# Editing an antibody against a four-helix bundle

The target is a four-helix bundle protein from Flavobacteriales. Its site combines hydrophobic and polar helical surfaces with a short loop.

Target sequence: MIISVKLAPETLFLVHKVLLDEIQTKPADTRAKKALKSILIELFNVFVKKCISYGNSPNGRSRTVNLKYYQADKLCDILCSLLQSASFGMNEYNKLDMLKNELHQKLL

Starting antibody Fv: VH: EVQLQESGAELVRPGTSVKMSCKAAGYTFTNSYMGWVKQRPGHGLEWIGDIDTKNGKINYNEKFKGKATLTADTSSSTAYMQLSSLTSEDSALYYCARRDFKLPIPYDYWGQGTLVTVSA VL: DIVMTQSPASLSASVGETVTITCRASENIDNFLTWYQQKQGKSPQLLVYNADSLAEGVPSRFSGSGSGTQFSLKINSLQPEDFGSYYCQHSLTLPFTFGTGTKLEIK

Predicted starting complex, target first:
């Protein structure tokens, strides 16, 4: 099951940063947390590849990111949590909120 | 060209504080973390912490909490580190280093280092 | 904290030799491993990121490998400019600790 989203470059890099911060600041000290972190790293690597690919041909255009259903679900959960608890500028908040809502709809 | 210019060497007394600077040029300052690294003569490298230069969020190595204070001034594209309650163990070379958050590249550019000497 | 242990601590080699430096993490760090080179009296410089990706401008005689807890930096056909200290660093979780270092000296 594949969930696809089309992201402008600024949103692509913003999600990459958000996922990296989540990896680096959240410990995984139990087997269950380690399993979830392995999914998070896999999801992050999808964005790493897209960021590098964009950097090779930076044309300002949106890129399609294809996610497995569970990756999209995980991303949606992370965005929901961060939008409730983290401080973003209005522009960043709106970009992440729009993506979260799109993912939520496509996961239904 | 990315350049990180650190402030000059400091000779200070125990119990005082010192604040050093790292001025960035050649890139958008707010698109990175600025990290700080300690190197004592003949020792390895110790990560002190980094600061997100856009939102001011700081990640400290717990070992340096209370010793080091990281700040950034976006208007001057300058990061700062203050060391407090100096002892001889704080005599070291201190580097700033940039980590661009757009790519999965760790510290890709380093300053030249600020030598701090704590002497009674 | 994840402890990064390098071996050997020091190594003597001649120009033209091939050397391998290793880095061991106390926990699985996936590929979140970086290698730096520090020449005498200079700042550290990025050599390898993501365990096996060469930084821009780094000669192809350098190669990184490994994942999980075991990593290596290989230098083929040593040149005079390759002598100095080498450090690994992990970036999986805070704090981002450095390895203990390897000093590469001319024999």

All structures and outcomes here are computed, not measured. Numbering runs sequentially along each chain.

Initially, heavy-chain Tyr33 hydrogen-bonds to target Asp21, while heavy-chain Asp52 and Lys54 form salt bridges with target Lys17 and Glu92, respectively. Both chains hydrogen-bond to target Gln24. Each design edits the incumbent, the best design so far.

## Design 1: heavy-chain aspartate 52 to asparagine; light-chain aspartate 30 to asparagine, asparagine 31 to lysine, serine 53 to isoleucine

This variant is predicted to associate far less readily than the incumbent. It cannot be placed reliably on the target. The edited light-chain positions had little or no contact, so neutralising heavy-chain Asp52, the partner of target Lys17, is a plausible but unproven cause.

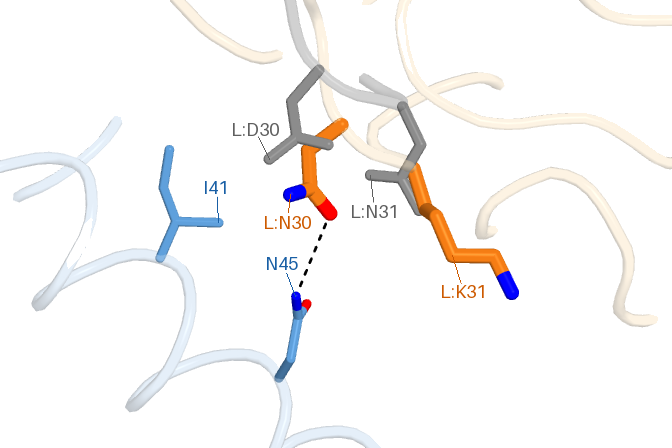
Light-chain aspartate 30 to asparagine and asparagine 31 to lysine near target Ile41 and Asn45, with old side chains gray, new ones orange and target residues blue. Each close-up shows one of several predicted models, with close polar atoms joined by dashes; some don't hold up in repeat predictions, and the text doesn't count them.

## Design 2: heavy-chain tyrosine 33 to asparagine

Interaction is expected to be disfavoured. The hydrogen bond to target Asp21 disappears, and asparagine only grazes target Lys17. An amide can donate hydrogen bonds, but this one is probably too short to replace the tyrosine hydroxyl.

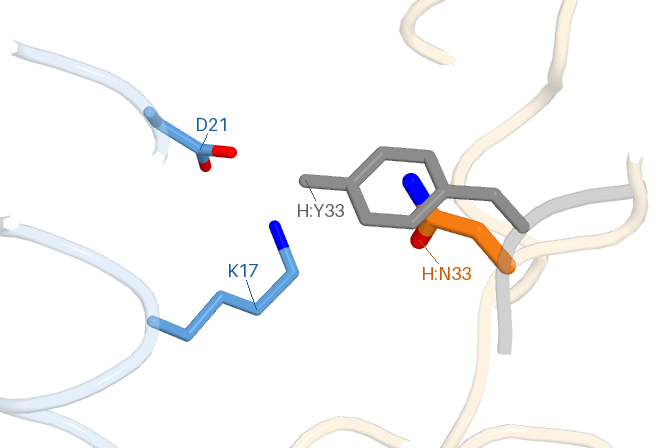
Heavy-chain tyrosine 33 to asparagine, with target Lys17 and Asp21.

## Design 3: light-chain phenylalanine 32 to leucine, leucine 94 to alanine

Per the model, these edits probably impair recognition severely, leaving no dependable pose. Light-chain Phe32 covered target Ile23, Ile41 and Phe44. Light-chain Leu94 bonded to target Gln24 through its backbone, which alanine shares, so suspicion falls on the lost ring, though neither edit is tested alone.

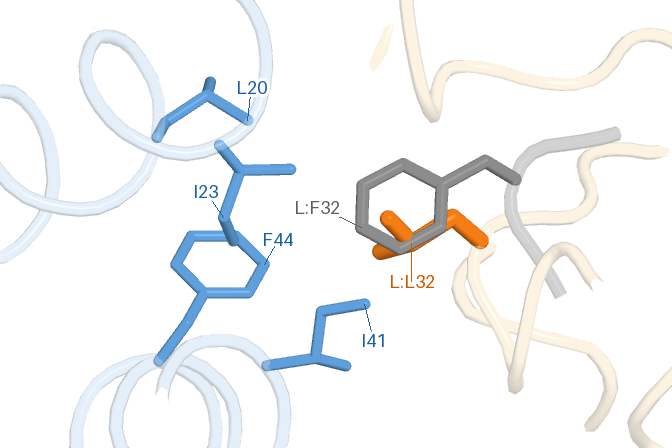
Light-chain phenylalanine 32 to leucine, with target Leu20, Ile23, Ile41 and Phe44.

## Design 4: light-chain aspartate 30 to isoleucine, threonine 93 to valine

The modelled complex forms far less readily, and its arrangement is uncertain. Both edits replace polar groups with hydrophobic ones, but the original residues only brushed the target, so their contacts do not explain the loss.

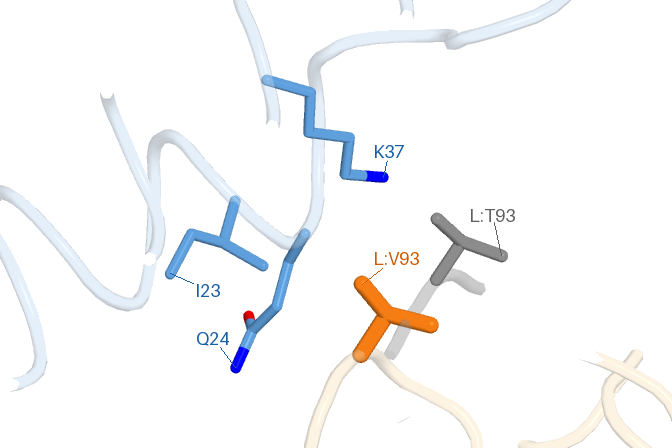
Light-chain threonine 93 to valine, with target Ile23, Gln24 and Lys37.

## Design 5: light-chain threonine 93 to leucine

Interaction is predicted to be favoured, and this design becomes the incumbent. Threonine skimmed target Ile23, Gln24 and Lys37, whereas leucine rests against Pro27 in the target loop. Neighbouring light-chain Leu94 also gains packing against target Gln24. Leucine's longer reach probably lets it bury more nonpolar surface.

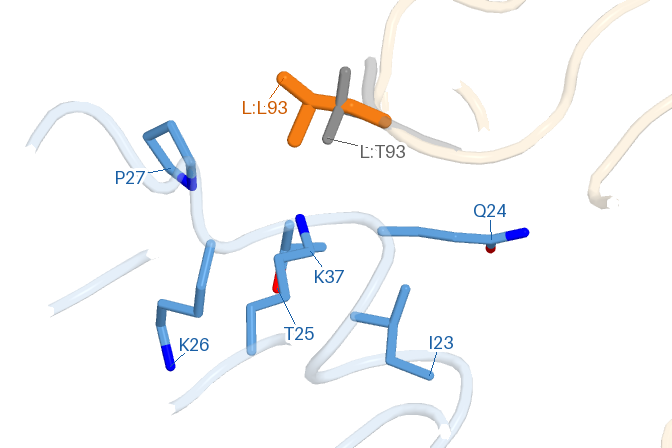
Light-chain threonine 93 to leucine, with target Ile23 through Pro27 and Lys37.

## Design 6: heavy-chain lysine 102 to leucine; light-chain aspartate 30 to asparagine, phenylalanine 32 to tryptophan, serine 91 to threonine

The model indicates that recognition probably improves, and all four edits carry forward. Heavy-chain Leu102 keeps target Phe13 and adds Cys51. The larger ring of light-chain Trp32 keeps target Ile23 and Phe44 and gains Leu20 and Gln24, while light-chain Asn30 takes over packing against target Ile41. Light-chain Thr91 preserves the backbone bond to target Gln24.

Broader packing plausibly outweighs a lost contact between heavy-chain Pro104 and target Val48, but no single edit can take the credit.

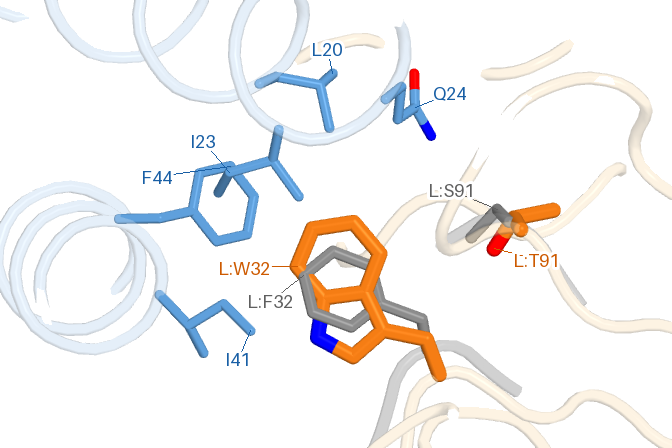
Light-chain phenylalanine 32 to tryptophan and serine 91 to threonine, with target Leu20, Ile23, Gln24, Ile41 and Phe44.

## Design 7: light-chain asparagine 30 to aspartate, asparagine 31 to leucine, threonine 91 to serine, leucine 92 to phenylalanine

This variant is computed to associate about as readily as the incumbent, which stays. Light-chain Phe92 settles against target Lys37 and Ile41, while light-chain position 30 largely releases that isoleucine. Gain and loss may cancel.

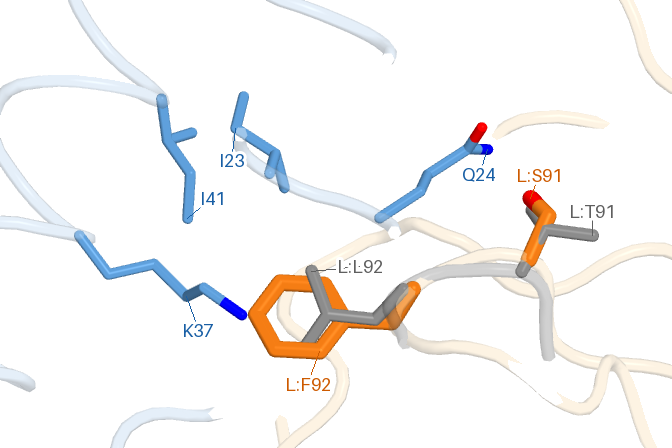
Light-chain leucine 92 to phenylalanine and threonine 91 to serine, with target Ile23, Gln24, Lys37 and Ile41.

## Design 8: heavy-chain leucine 102 to arginine; light-chain threonine 91 to glutamate, leucine 92 to phenylalanine, leucine 93 to aspartate

Under these edits, predicted interaction is disfavoured. Light-chain Asp93 gives up leucine's packing on the target loop, heavy-chain Arg102 loses target Cys51, and heavy-chain Arg99 loses its hydrogen bond to target Gln24. New packing elsewhere apparently fails to compensate. Carboxylates are costly to remove from water, which may contribute.

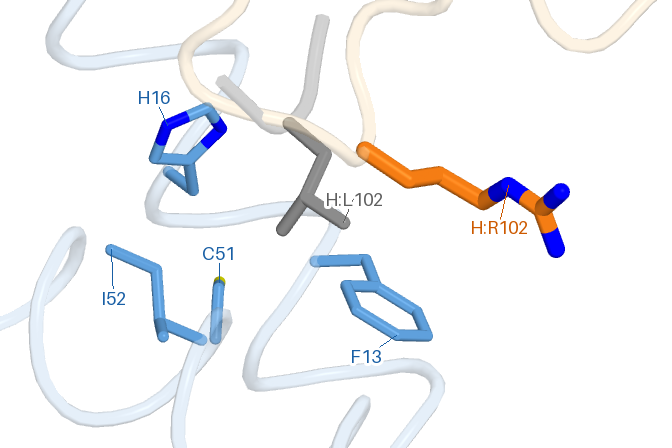
Heavy-chain leucine 102 to arginine, with target Phe13, His16, Cys51 and Ile52.

## Design 9: heavy-chain lysine 54 to glycine; light-chain phenylalanine 96 to lysine

Modelled recognition probably suffers greatly. Heavy-chain position 54 has no stable contact in either the incumbent or this variant. Light-chain Lys96 scarcely meets target Gln24, where the ring used to pack, and heavy-chain Tyr33 and Arg99 lose their hydrogen bonds to target Asp21 and Gln24. The ring may therefore support the surrounding network, although glycine could also loosen its own loop.

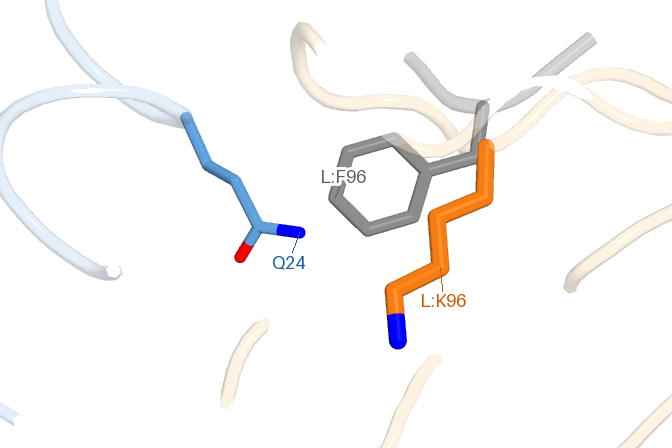
Light-chain phenylalanine 96 to lysine, with target Gln24.

## Design 10: heavy-chain leucine 103 to phenylalanine; light-chain threonine 91 to alanine, leucine 93 to valine, phenylalanine 96 to leucine

This design is expected to associate far less readily. Heavy-chain Phe103 gains packing against target Ile52, but light-chain Val93 loses the target loop and light-chain Leu96 only grazes target Gln24. The smaller light-chain residues probably leave this region underfilled.

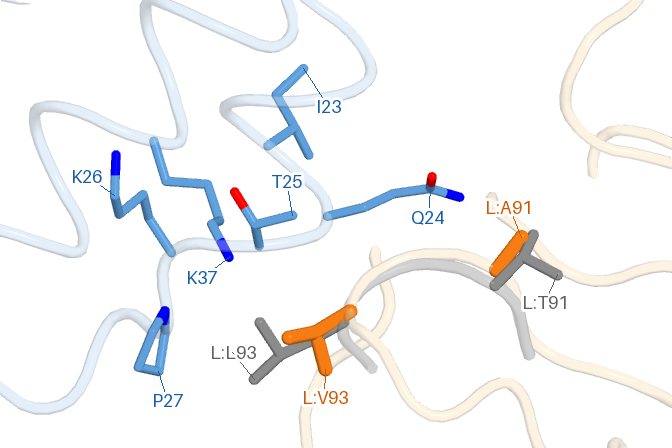
Light-chain leucine 93 to valine and threonine 91 to alanine, with target Ile23 through Pro27 and Lys37.

## Design 11: heavy-chain asparagine 55 to glutamine; light-chain leucine 93 to proline

Interaction is computed to be strongly disfavoured. Heavy-chain position 55 remains marginal, while light-chain Pro93 loses packing against target Thr25, Lys26 and Pro27. Proline also restricts backbone geometry, which may strain the antibody loop.

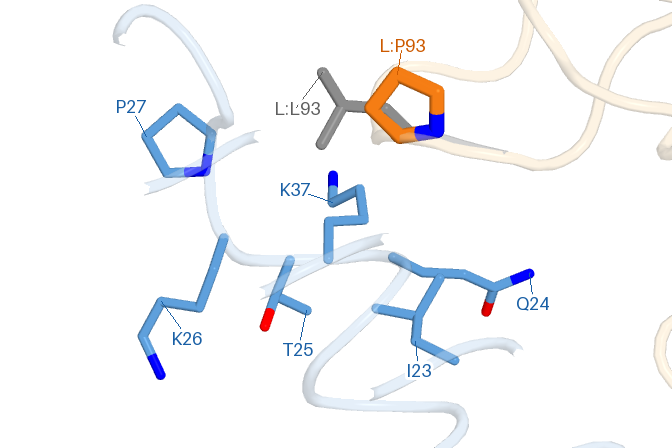
Light-chain leucine 93 to proline, with target Ile23 through Pro27 and Lys37.

## Design 12: heavy-chain leucine 102 to arginine

Per the model, recognition probably remains intact, and the incumbent stays. Arginine keeps target Phe13 but loses Cys51, while heavy-chain Pro104 regains target Val48. Because this edit is tolerated alone, the loss in design 8 probably involves its light-chain edits.

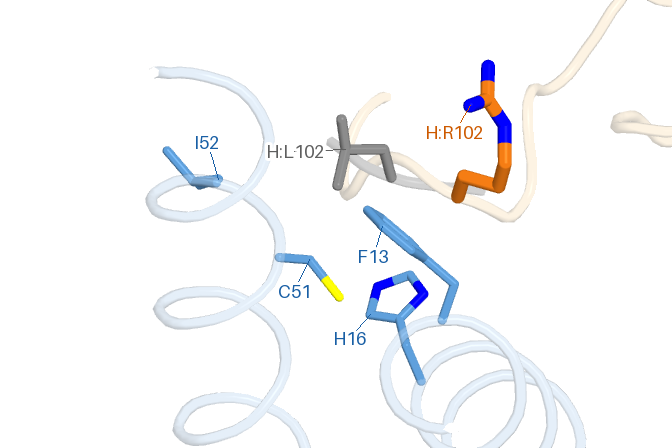
Heavy-chain leucine 102 to arginine, with target Phe13, His16, Cys51 and Ile52.

## Design 13: light-chain leucine 93 to asparagine, leucine 94 to methionine

The variant is predicted to associate about as readily as the incumbent and is not kept. Packing against the target loop is lost, but light-chain Asn93 lies against target Gln24, and light-chain Met94 retains the backbone bond to it. The new packing may substitute for the old.

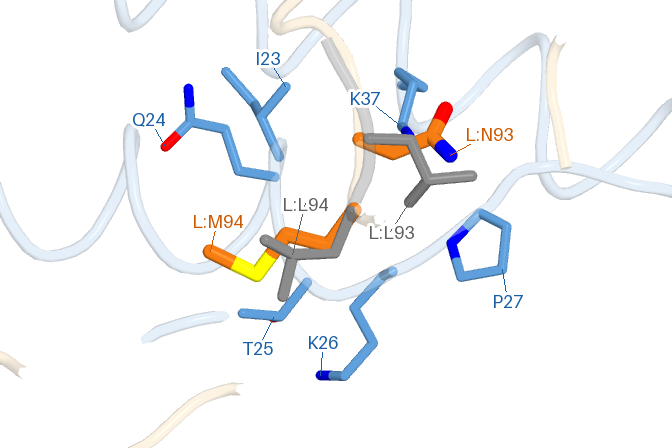
Light-chain leucine 93 to asparagine and leucine 94 to methionine, with target Ile23 through Pro27 and Lys37.

## Design 14: heavy-chain threonine 53 to leucine; light-chain asparagine 31 to lysine

Interaction is expected to be favoured, and both edits enter the incumbent. Neither position holds a stable target contact before or after. Elsewhere, heavy-chain Leu102 trades target Phe13 for Ile52, and heavy-chain Phe101 loses its backbone bond to target His16. These contacts do not explain the gain, which may be indirect.

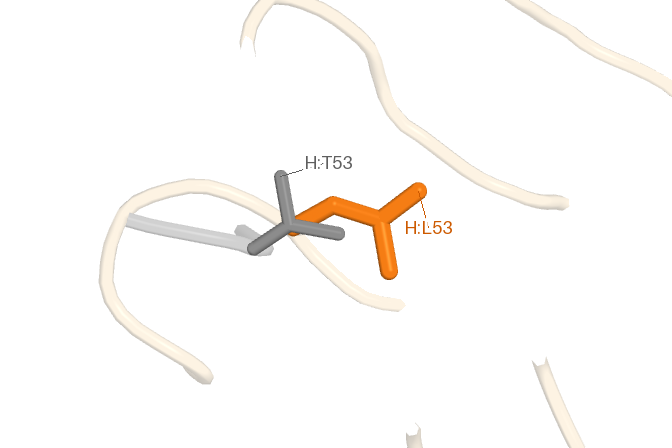
Heavy-chain threonine 53 to leucine, with no target residue near enough to draw.

## Design 15: heavy-chain leucine 103 to isoleucine; light-chain leucine 93 to phenylalanine, leucine 94 to tyrosine, phenylalanine 96 to tyrosine

In the model, these edits probably impair recognition. The aromatic replacements preserve packing, but light-chain Tyr94 loses the backbone bond to target Gln24, and heavy-chain position 103 loses its faint contacts. Added bulk may displace the light-chain backbone.

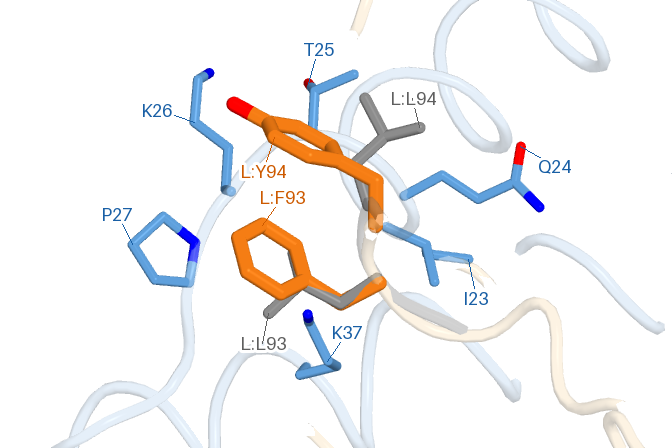
Light-chain leucine 93 to phenylalanine and leucine 94 to tyrosine, with target Ile23 through Pro27 and Lys37.

## The resulting antibody

Design 14 is best overall, with predicted binding far better than the start. It combines the edits of designs 5, 6 and 14.

Final sequence: VH: EVQLQESGAELVRPGTSVKMSCKAAGYTFTNSYMGWVKQRPGHGLEWIGDIDLKNGKINYNEKFKGKATLTADTSSSTAYMQLSSLTSEDSALYYCARRDFLLPIPYDYWGQGTLVTVSA VL: DIVMTQSPASLSASVGETVTITCRASENINKWLTWYQQKQGKSPQLLVYNADSLAEGVPSRFSGSGSGTQFSLKINSLQPEDFGSYYCQHTLLLPFTFGTGTKLEIK

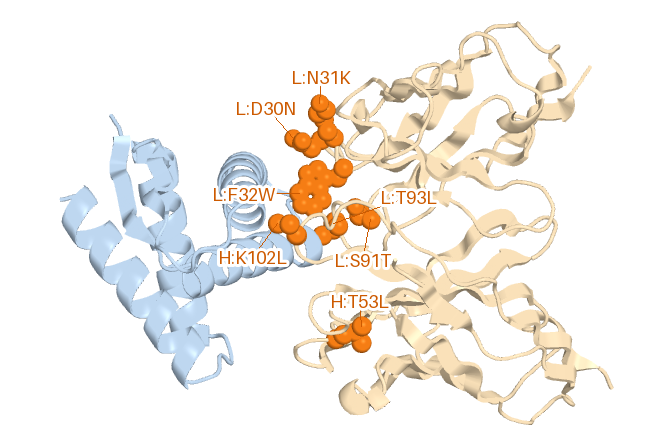
The final complex, with the target pale blue, the antibody pale orange and side chains that differ from the start as orange spheres.

## What this target wants

The predictions favour surrounding target Gln24 with hydrogen bonds from heavy-chain Arg99 and the backbone at light-chain 91 and 94, backed by an aromatic ring at light-chain 96. They also favour keeping heavy-chain Tyr33 and Asp52 as polar partners for target Asp21 and Lys17.

Target Leu20, Ile23 and Phe44 suit a large aromatic at light-chain 32. The target loop suits leucine at light-chain 93, though asparagine is tolerated alongside light-chain Met94. Heavy-chain 102 accepts either leucine or arginine.

The predictions discourage replacing heavy-chain Tyr33 with a short amide. Less certainly, because the edits come in groups, they discourage neutralising heavy-chain Asp52, removing the rings at light-chain 32 or 96, placing valine, proline or aspartate at light-chain 93, and crowding that loop with aromatics.